Researcher: The binder covers a surface of bacterial guanylate kinase made of several helices and loops, many of them bearing arginines.

The target is: MTRQPFPLVLSAPSGAGKTTIARMLLKRRSDVGYSVSCTTRAPRPGEVDGVDYHFLTPEQFDAAVERGEFAEWAEVHGRKYGTLVREVKAVMDRGQHVMLDIDVQGARQVVQRFLDAVTVFVVPPSAEALVARLAGRNTESTEMLALRLRNAIQELEEAERYQHVVVNDNLEDAVARVSALIDEETLKRERLPALGKDVDRVVTRIQQELMARI

The starting minibinder, our first template, is: RLSEEELEAMKSLLEENGVDHSNPIEAVEFFQELDPDLPPHGSSRSPEQQLMNGYIDYLIEQMEQ

Predicted complex (target, then binder):
């Protein structure tokens, strides 16, 4: 259980392995949790409201946007998806960092709402590796492949705005690096408050010594 | 946890679509194309997502050996 949990934002271009890294972190670390997202799509057979998603009507979703209830939201192919501020806070209140596996646009929104967010951008080991992963199945038109490559380039140009960049050449090493970043950030934030208390104790002790010598 | 029959079915599905069934990155990318709503946390009550998530878990477990 973490004393000062934070939102952990994980972004990457398609094919960099972001979702796999997120999944492995959630399985391996009990101090990392997820938030249940909202969507305007209809539930599938077997899905449960409040468990798989918060299933909202478009009107309910838009009202929540107007009230500022989302930490981030987006529209994708006519459907809306979003992360509620209260869900992020609920995960942190139970002592867990909140895994936010979101794109660059969502990351910008989260950083504006949560100053304590930690942002990580995952990159493939080379441009050749990215192209090979995006082009490898040949099941798409040339036009769709070109669009995916252009989107990936735009996302990669945003990597310099992230606090951390992790190269995913080997999945185990990438997961270990992100796990180490979480621990590094946790220790930094715990040390700063403790240092202030230590200084106060020293000042108090000196004041006591001065009074005793009068 | 997937049965051996479910594992072989998932491997065949991936092979038929030109995906390296032993590569978790490729498998996840393909599953997300089939189902853009596949959540990263792997917890879902949808039967189709349970198969995909079960296979991803299998691949992660194989890496840990």

Modeller: Structures and binding outcomes alike are computed here, not measured.

Researcher: What comes of tyrosine in place of Ile56 with lysine in place of Ile60, in binder helix 3?

Modeller: The modelled interaction gets much weaker. The isoleucines lie against target Arg23 and Met24 respectively, and the variant has no reliable placement. Added bulk or charge may be responsible.

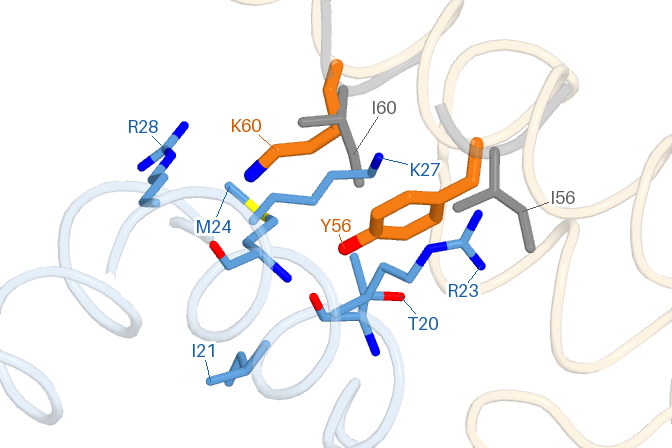
Tyrosine and lysine in place of Ile56 and Ile60, overlaid on the template's pose near target Arg23 and Met24, with old side chains gray, new ones orange and target residues blue. Here and below, any dashes link polar atoms that lie close in one sampled model; the text goes by what most predictions agree on, which may be fewer bonds.

Researcher: And tyrosine in place of Ile60 alone?

Modeller: It is predicted to bind far worse, with no dependable pose. The spot beside target Met24 may suit a compact hydrocarbon better than a large ring.

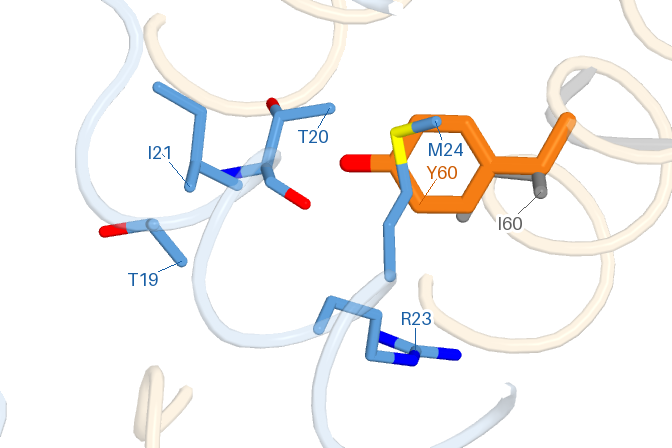
Tyrosine in place of Ile60, overlaid on the template's pose near target Met24.

Researcher: Glutamine in place of both Ile60 and Glu64?

Modeller: The predicted effect is strongly negative, and the pose is uncertain. Position 60 turns polar, and position 64 loses the charge that pairs with target Arg28. Either could matter.

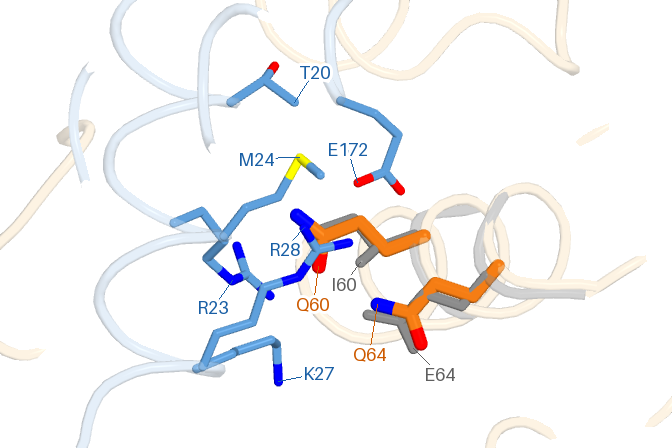
Glutamines in place of Ile60 and Glu64, overlaid on the template's pose near target Met24 and Arg28.

Researcher: Serine in place of Glu29 in helix 2, with methionine in place of the loop's Ser44?

Modeller: By the model, binding is far less likely. Glu29 hydrogen-bonds to target Ser14 and the Gly15 backbone, perhaps beyond a serine's reach, while binder Ser44 only grazes target Asp52. With no trustworthy pose, the cause stays open.

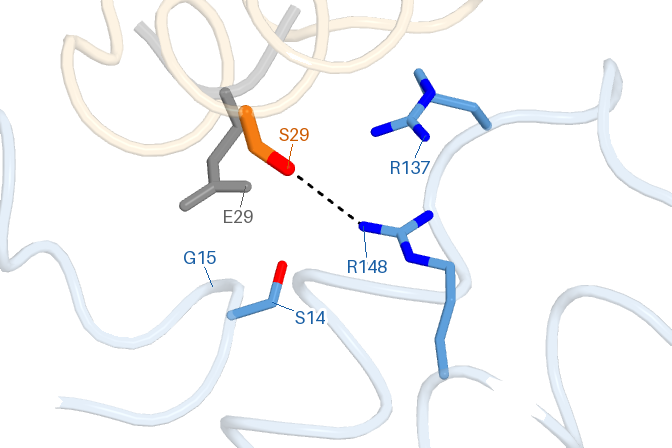
Serine in place of Glu29, with target Ser14 and Gly15.

Researcher: Threonine in place of Val28 in helix 2, with valine in place of Arg45 in the loop?

Modeller: The modelled interaction weakens, and no clear pose emerges. Val28 rests on target Thr19, and binder Arg45's backbone bonds to target Asp52. Added polarity at the first or branching at the second might interfere.

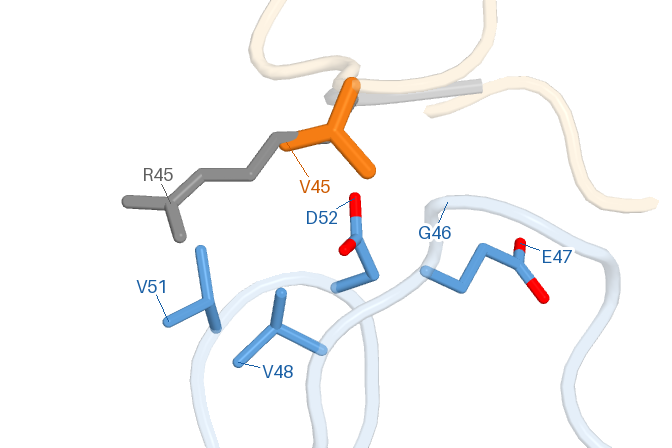
Valine in place of Arg45, with target Val51 and Asp52.

Researcher: Leucine in place of Gln49, in helix 3?

Modeller: That is predicted to bind better, and becomes the template. Both side chains merely brush target Arg44 and Glu47, leucine also skims target Asp52, and binder Asp37 loses its salt bridge to that arginine. The contacts don't explain the gain.

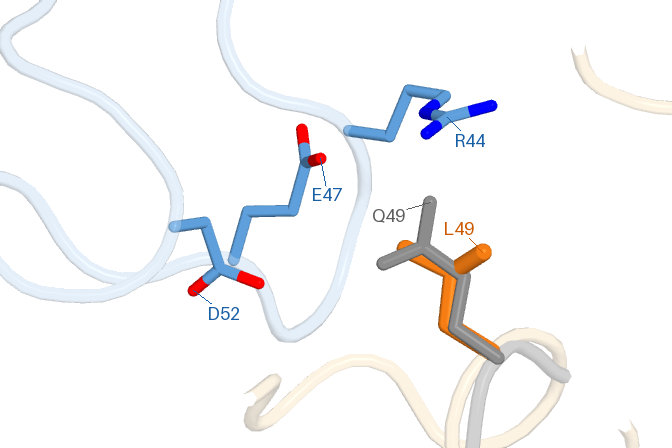
Leucine in place of Gln49, with target Arg44, Glu47 and Asp52.

Researcher: Threonine in place of Ser46, in the binder's loop?

Modeller: The predicted effect is negative. Serine makes a backbone hydrogen bond with target Gly46, whereas threonine hardly reaches the target. Binder Ser44 and Arg45 also lose their bonds to target Asp52, so branching may distort the loop.

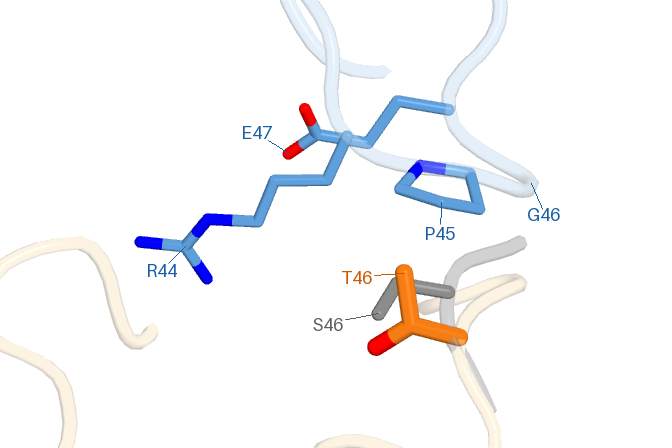
Threonine in place of Ser46, with target Arg44, Pro45, Gly46 and Glu47.

Researcher: Lysine in place of Ile56?

Modeller: This variant is predicted to bind much worse and has no convincing pose. Isoleucine lies along target Arg23; like the earlier tyrosine, lysine is longer and more polar, and it may also repel the arginine.

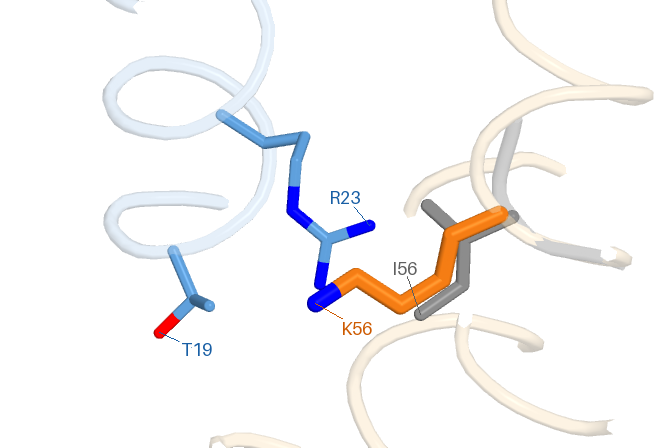
Lysine in place of Ile56, overlaid on the template's pose near target Thr19 and Arg23.

Researcher: Arginine in place of Asn53 with glutamate in place of Asp57, along the same helix?

Modeller: The modelled interaction gets far weaker, leaving the placement unresolved. Asn53 hydrogen-bonds to target Arg23, and Asp57 forms salt bridges with target Arg23 and Lys27. Repulsion or the longer acid could upset this network.

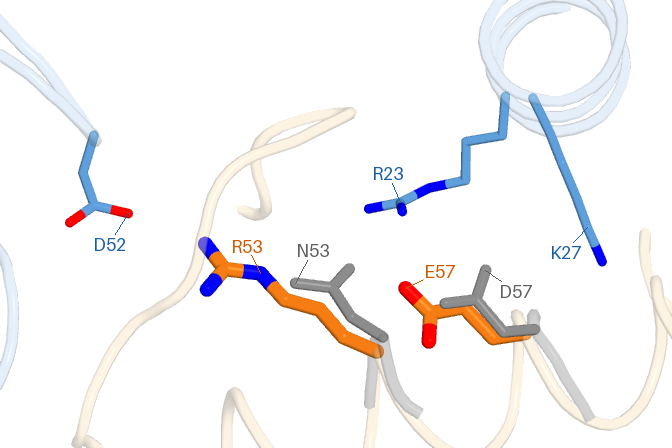
Arginine and glutamate in place of Asn53 and Asp57, with target Arg23 and Lys27.

Researcher: Alanine in place of Val28?

Modeller: It is less likely to bind, by the model. Alanine gives up valine's packing on target Thr19 and just grazes target Thr20, while binder Gln32 loses its hold on Thr19. Valine's nonpolar bulk seems to seat helix 2.

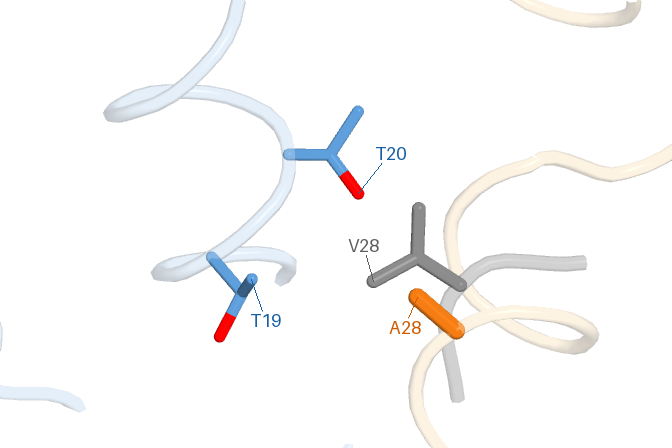
Alanine in place of Val28, with target Thr19 and Thr20.

Researcher: Glutamate in place of the binder's Ser44?

Modeller: The predicted effect is large and negative. Serine's hydrogen bond to target Asp52 goes, as does the backbone bond from binder Arg45, and new salt bridges nearby don't compensate. An acid probably fits poorly beside Asp52.

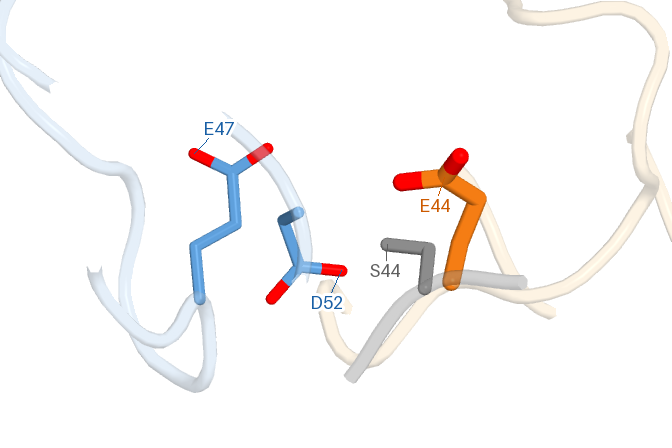
Glutamate in place of Ser44, with target Glu47 and Asp52.

Researcher: Serine in place of Asp37, in that loop?

Modeller: Predicted binding is worse. Serine still touches target Arg41 and Tyr81, but the salt bridge to the arginine becomes a hydrogen bond, and the bond to the tyrosine disappears. This basic pocket appears to prefer a negative charge.

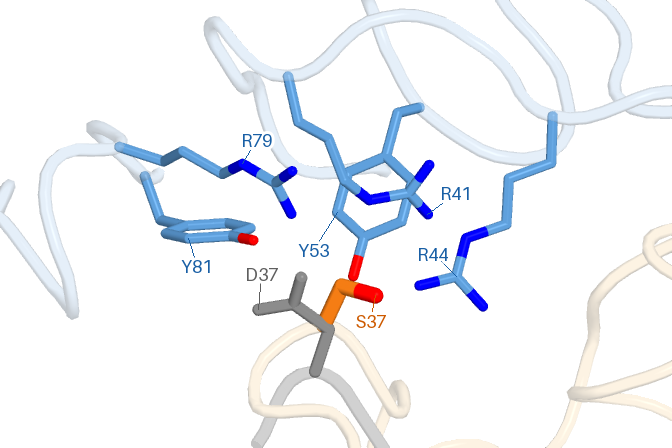
Serine in place of Asp37, with target Arg41, Arg44, Tyr53, Arg79 and Tyr81.

Researcher: Aspartate in place of Pro39, close by?

Modeller: The modelled interaction gets stronger, and the mutation joins the template. Proline's backbone bond to target Arg23 is lost, and aspartate makes little contact itself. However, binder Asp37 gains salt bridges to target Arg44 and Arg79, perhaps because removing proline frees the loop.

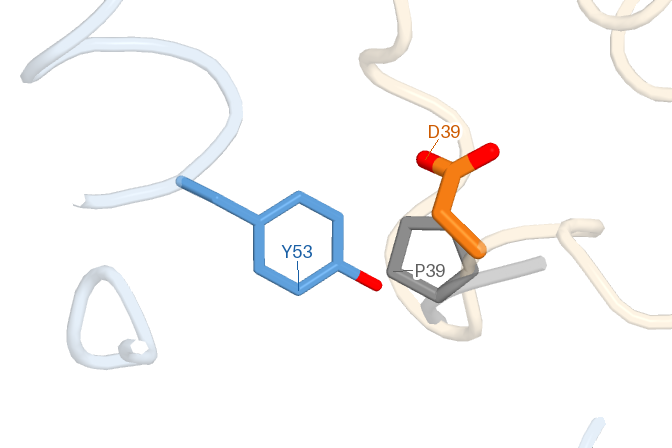
Aspartate in place of Pro39, with target Tyr53.

Researcher: Arginine in place of the binder's Ser44?

Modeller: It is predicted to bind worse. Serine, here bonded to target Glu47, gives way to a side chain that lies on target Asp52 and Tyr53 and bonds to the tyrosine. Binder Asp37 loses its bridge to target Arg79. Since both charges fare poorly, size may be the problem.

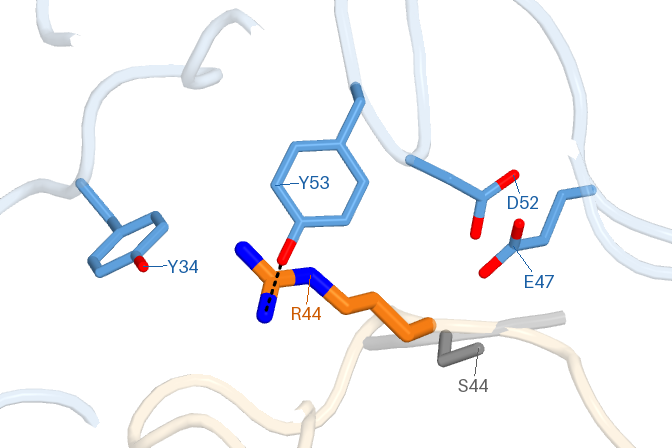
Arginine in place of Ser44, with target Tyr34, Glu47, Asp52 and Tyr53.

Researcher: Alanine in place of Asp39 with phenylalanine in place of Ser46?

Modeller: The predicted effect is positive, and both are kept. Position 39 stays at the fringe of the interface. Phenylalanine gives up serine's hydrogen bond to target Arg44 but spreads across target Arg44, Pro45 and Glu47, while binder Asp37 gains bonds to target Tyr53 and Tyr81. The ring's broad face may help, though neither mutation is tested alone.

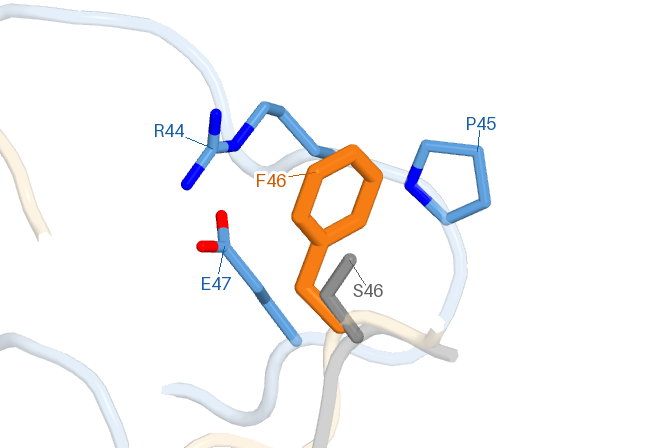
Phenylalanine in place of Ser46, with target Arg44, Pro45 and Glu47.

Researcher: Which design comes out best overall?

Modeller: The one with Ala39, Phe46 and Leu49. It has a confidently modelled interface and is predicted to bind far better than the start.

Its sequence is: RLSEEELEAMKSLLEENGVDHSNPIEAVEFFQELDPDLAPHGSSRFPELQLMNGYIDYLIEQMEQ

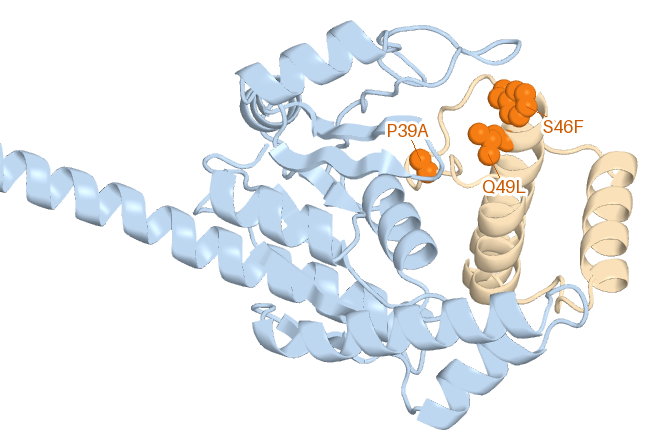
The final complex, with the target pale blue, the binder pale orange and side chains that differ from the start as orange spheres.

Researcher: So what does this target want from a binder?

Modeller: The predictions favor acids facing its basic residues: binder Asp37 at target Arg41 and Arg44 and, on less direct evidence, binder Glu29, Asp57 and Glu64 at target Arg148, Arg23 with Lys27, and Arg28 respectively. They favor compact hydrocarbons at binder Val28, Ile56 and Ile60, against target Thr19, Arg23 and Met24.

In and near the binder's loop, they favor a small hydrogen-bonding Ser44, leucine at 49, and a non-proline residue at 39, with alanine there accompanied by phenylalanine at 46. They disfavor lysine at 56, tyrosine at 60, long charged side chains at 44, threonine at 46, shrinking Val28 and removing Asp37's charge.